# Side chains at a nanobody–glutaredoxin interface

The target was a glutaredoxin family protein from Nocardiopsaceae.

Target sequence: MRIPEFVERDQEHRIILVGKADCHLCAEARDVVTRVATQLNLAWTERDLADCSQEERDEYWDKIPVTFVDGAVHDFWRVDERRLRAALGVDTT

Starting nanobody, numbered sequentially along its chain: QVQLVESGGGLVQAGGSLRLSCAASGFTSSDYPMGWYRQAPGKQRELVAAIYGGGVYLYADFVEGRFTISRGNAKNTVYLQMNSLSVEDTAVYYCATGRRDRGGELKRYWGQGTQVTVSS

Computed backbone of the complex, before any changes:
Amino acid sequence: MRIPEFVERDQEHRIILVGKADCHLCAEARDVVTRVATQLNLAWTERDLADCSQEERDEYWDKIPVTFVDGAVHDFWRVDERRLRAALGVDTT
Amino acid sequence: QVQLVESGGGLVQAGGSLRLSCAASGFTSSDYPMGWYRQAPGKQRELVAAIYGGGVYLYADFVEGRFTISRGNAKNTVYLQMNSLSVEDTAVYYCATGRRDRGGELKRYWGQGTQVTVSS
């Protein structure tokens, strides 16, 4: 699984969501990421797949929304809040 | 069981048009992203177009406005309308979709392909 160059280079955002506007699953994933990132005061960003390279579109078009945490693929299609928090190193109280 | 069957390929003169169809079975294709790929001899398969729910779509740069992906209204079918065809569009065209298998792994499913040949 190829990691997008913009993910590999990003040092400002711990969570990166790749999706498209008006995608139902993307909206659901965005809601979870927004909630977790807000609660943890973490920077995150979203990129539209149309703004990715042709190779990246080829790799991910059927996997969006793709969630990256700390430069690695976290999950596809859905984001589970518990699993996301664990990947960020803040699992369990 | 997921099956994808392409049709509508054939021989066409440069500047002409073709409409490809992908009949899906074993799932409701409108709930999932569906895509068209192509593979010319000696080249890697490349994404041509993808369609999502809600009329959201994505095209490869080489399409340059010549192709249109769409869904059938009441059918479990995806179409690729190809206009202004050139010899460089000669390839086998495949329908594809991604789904999780029983083990939870993402797997890409493919049709058998339909040949498009553009003559000068």

Every structure and every effect on binding described here came from computation, not from experiment.

## CDR2 and the loop around target D22

We begin with V56S, in the nanobody's CDR2, where valine rested against target K20 and D22. The mutation was predicted to stabilize the complex, and this variant became the incumbent, the design to build on and beat. Serine kept both contacts and added hydrogen bonding to the backbone of D22. Binder G53 also gained a backbone hydrogen bond with target H24, and binder Y32 met target W77. A small, polar side chain probably let the two backbones draw together.

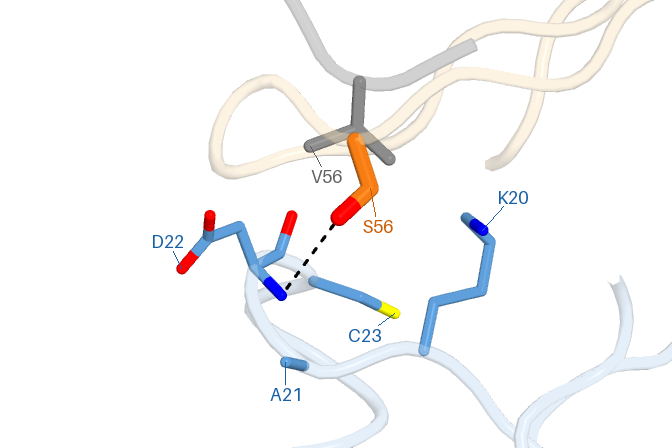
V56S beside target K20, D22 and C23, with the old side chain in gray, the new one in orange and target residues in blue. The close-ups each come from a single predicted structure, whose polar contacts are dashed; the text counts only contacts that most of the models share.

## CDR3 and the target's tryptophans

A96L replaced a CDR3 alanine that lay against target W61. The calculation strongly disfavored it. No reliable binding arrangement emerged, so we can only infer that the branched leucine did not fit where a methyl group had.

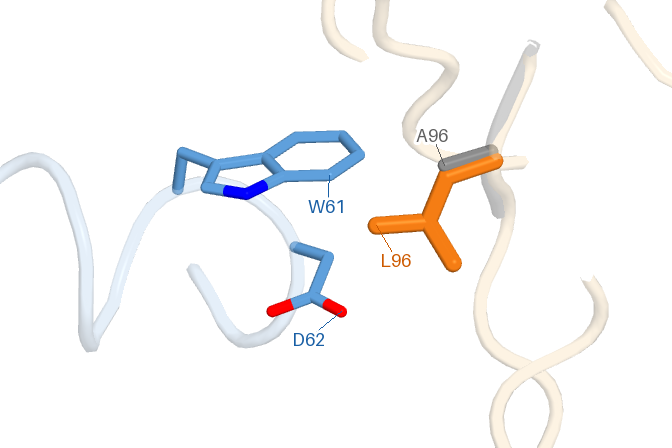
A96L, with the variant laid onto the earlier design's pose, near target W61 and D62.

A96Y put a tyrosine in place of that same alanine beside target W61. Binding was predicted to diminish. The tyrosine hydrogen-bonded to target D62, but the nanobody shifted: its D31 gained a salt bridge with target R78, while its P33 lost contact with target W61 and D62, and its Y37 lost a hydrogen bond to W61. Both substitutions suggested little spare room at position 96.

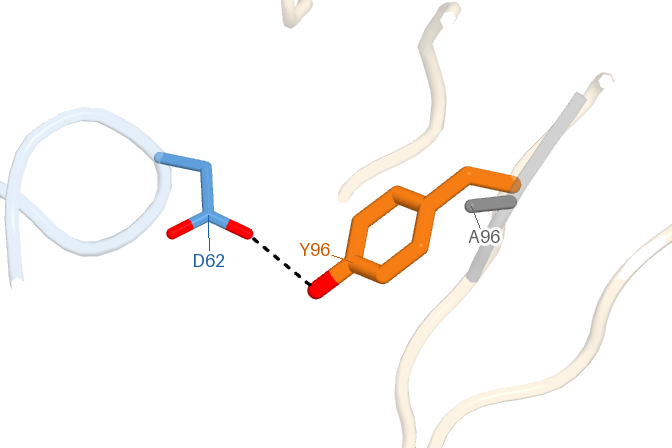
A96Y and target D62, with the old binder laid onto the new pose.

Further along CDR3, R99F exchanged an arginine that only grazed target W77. This was predicted to destabilize the complex. Phenylalanine found no lasting partner, the pose moved, and hydrogen bonds from binder G53 and S56 to the target backbone were lost. The ring may have disturbed the loop while offering nothing in return.

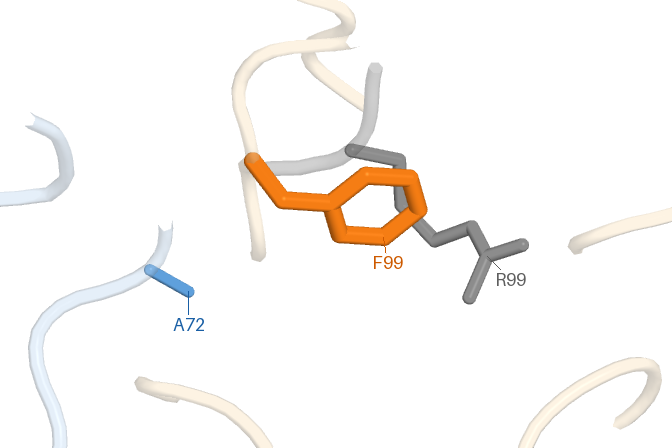
R99F and target A72, with the old binder laid onto the new pose.

## CDR1 and CDR2 around target H24

In CDR1, Y32N replaced a tyrosine that leaned on target L25 and W77. The calculation favored the change, and it joined V56S in the incumbent. Asparagine merely brushed W77, but the neighboring binder P33 now settled against that tryptophan. Removing the bulky ring perhaps allowed CDR1 to seat more comfortably.

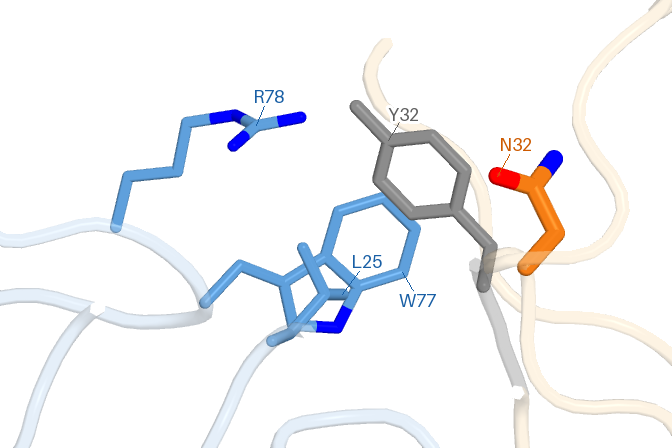
Y32N with target L25, W77 and R78.

G53P changed the CDR2 glycine whose backbone hydrogen-bonded to that of target H24. It was predicted to diminish binding. Proline made no persistent contact, binder D31 lost its hold on target H24 and L25, and binder S56 lost its backbone bond with target D22. Proline lacks an amide hydrogen and restricts the backbone, and either could have mattered.

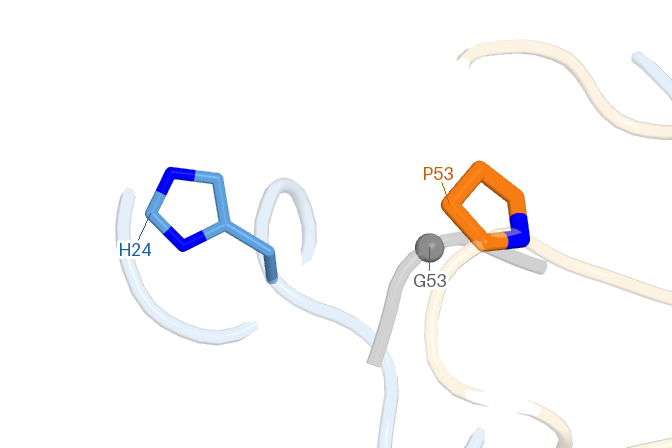
G53P beside target H24.

G53I gave the same glycine, the partner of target H24, a branched hydrophobic side chain. The variant was disfavored by the calculation. Isoleucine did not engage the target, and binder D31 again came away from H24 and L25. Since isoleucine retains its amide hydrogen, limited space or backbone geometry seemed the likelier shared cause.

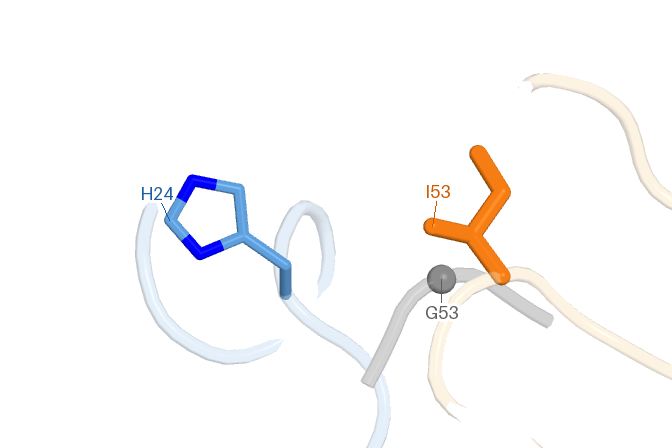
G53I beside target H24.

D31R reversed the charge of the CDR1 aspartate that hydrogen-bonded to target H24 and touched L25. A large destabilization was predicted. The complex could not be modelled with confidence, leaving no contacts to inspect. Plausibly, a long cation could not stand in for a short hydrogen-bond acceptor.

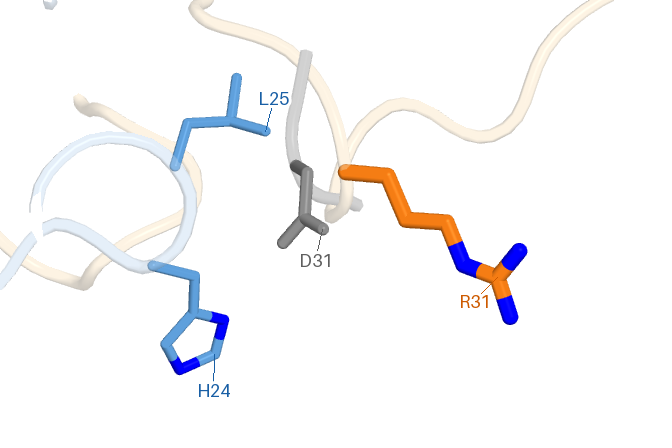
D31R, with the variant laid onto the earlier design's pose, near target H24 and L25.

Back in CDR2, S56H replaced the serine that sat against target K20 and shared a backbone bond with D22. Binding was predicted to diminish sharply. Histidine kept only a packing contact with D22, and binder D31 lost target H24 and L25. The ring probably held the backbones apart.

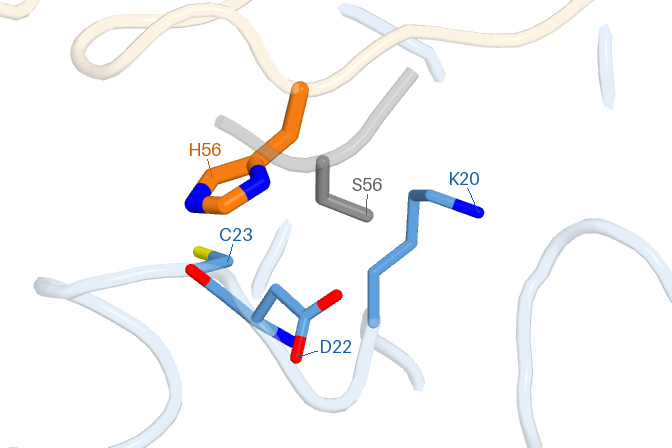
S56H with target K20, D22 and C23.

## The surface around target W61 and D62, and its flanking loops

R108S shortened a CDR3 arginine with many target partners: it hydrogen-bonded to the backbones of D58 and E59, lay against W61 and formed a salt bridge with D62, though close to the like charge of K63. The calculation heavily disfavored the mutation. It yielded no trustworthy pose, presumably because serine had neither the reach nor the charge for this acidic patch.

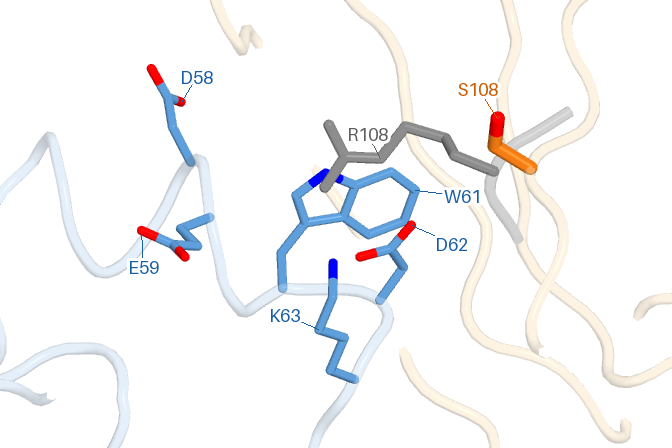
R108S, with the variant laid onto the earlier design's pose, near target D58, E59, W61, D62 and K63.

G35F added an aromatic ring at a CDR1 glycine in faint contact with target W61. This was predicted to destabilize the complex severely. No convincing pose was found. The absence of a side chain here may have been what left room for the tryptophan.

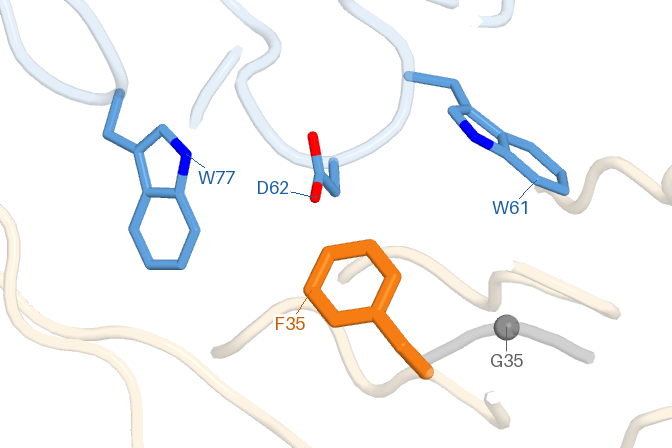
G35F with target W61, D62 and W77.

G53H placed a polar ring at the CDR2 glycine bonded to the backbone of target H24. The prediction was diminished binding. Histidine found no stable contact, binder D31 lost target H24 and L25, and the backbone bond between binder S56 and target D22 disappeared. Cyclic, aliphatic and polar replacements had behaved alike, pointing to a need for glycine's size or flexibility.

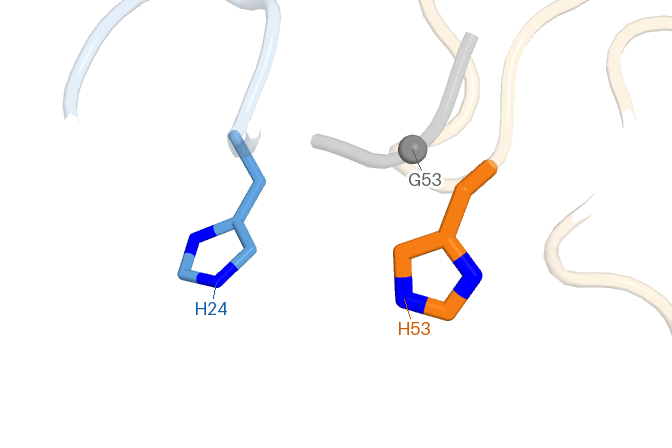
G53H beside target H24.

In CDR3, G98W replaced a glycine that skimmed target D62 and W77. It was strongly disfavored by the calculation. The new tryptophan touched D62, but binder A96 and R108 both lost contact with target W61, and R108 lost its bond to the backbone of target D58. Its bulk apparently pried CDR3 away from this helix.

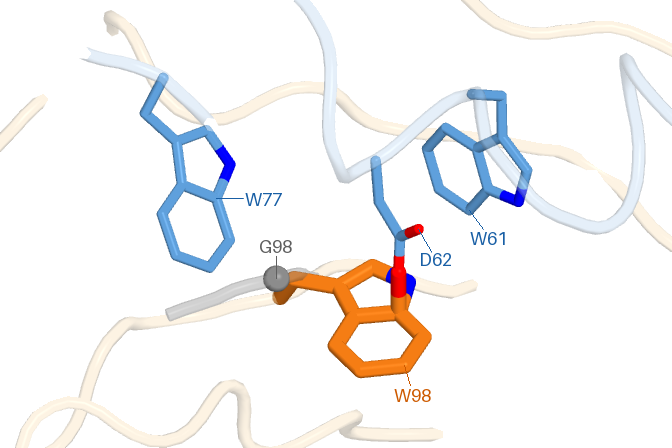
G98W with target W61, D62 and W77.

R100M removed the charge of a CDR3 arginine that formed a salt bridge with target D75 and a hydrogen bond to the backbone of F76. Predicted binding was essentially unchanged, and the incumbent stayed. Methionine lay against target W77 instead, and binder Y37 gained a bond to the backbone of target D58. Those gains may have balanced the losses.

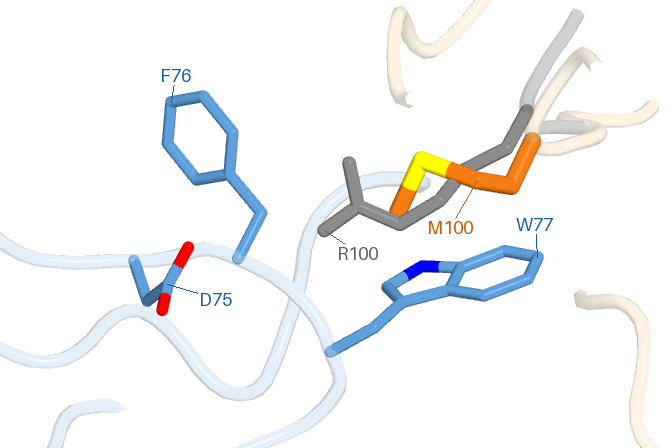
R100M with target D75, F76 and W77.

S56K introduced a positive charge at the CDR2 serine that touched target K20 and bonded to the backbone of D22. The mutation was predicted to diminish binding greatly. Lysine did form a salt bridge with D22, but the backbone bond and the K20 contact vanished, as did the hydrogen bond from binder D31 to target H24. With serine ahead of valine, histidine and lysine, close approach seemed to matter more than charge pairing.

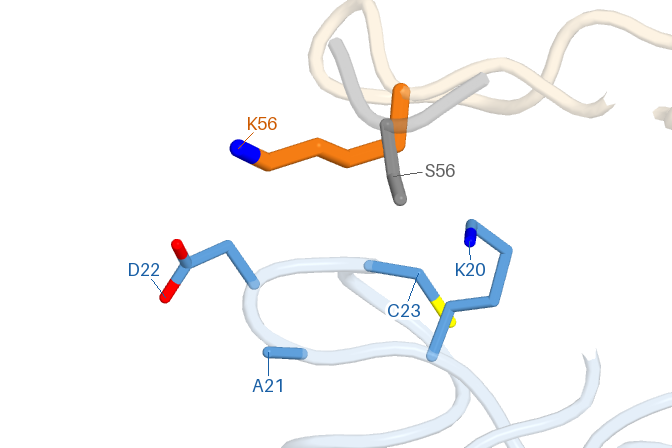
S56K with target K20, D22 and C23.

R99S trimmed the CDR3 arginine that lightly brushed target W77. It was predicted to boost binding, and the variant became the incumbent. Serine scarcely touched W77 either, and binder R100 lost its salt bridge with target D75, so the contacts did not explain the gain. A small polar residue may simply have suited the loop better than arginine or phenylalanine.

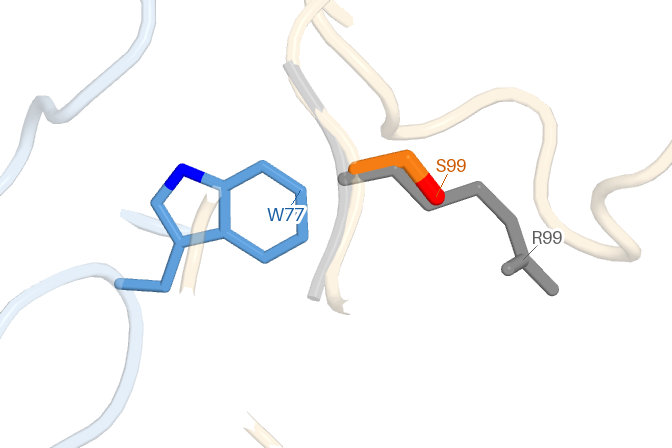
R99S beside target W77.

## The whole interface

The best design carried V56S, Y32N and R99S. The calculation favored it over the start by a wide margin, with moderate confidence in the predicted interface.

Final sequence: QVQLVESGGGLVQAGGSLRLSCAASGFTSSDNPMGWYRQAPGKQRELVAAIYGGGSYLYADFVEGRFTISRGNAKNTVYLQMNSLSVEDTAVYYCATGSRDRGGELKRYWGQGTQVTVSS

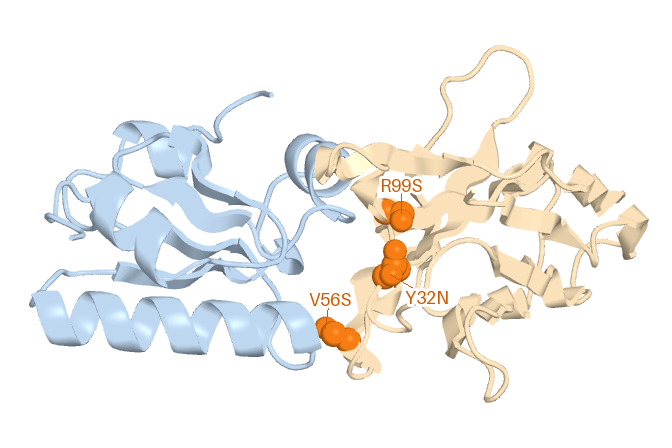
The final complex, with the target in pale blue, the binder in pale orange and the side chains that differ from the start as orange spheres.

So what did this target want from a binder? In the models, target W61 was the centerpiece, surrounded by the nonpolar and aromatic side chains of binder P33, Y37, L47, A50, Y52 and A96. Binder L58 and L106 extended the packing toward target L49 and F76, respectively. The predictions favored keeping binder G35, A96 and G98 small, and retaining the long, positive R108 to reach target D62 and the backbone of D58.

Along target D22 to L25, they favored a close backbone approach, with glycine at binder position 53, serine at 56 and aspartate at 31. Near target W77, they preferred smaller polar residues at binder positions 32 and 99, while position 100 accepted either arginine or methionine. They argued against adding bulk at the small interface positions, even when the larger side chain brought a hydrogen bond or salt bridge of its own.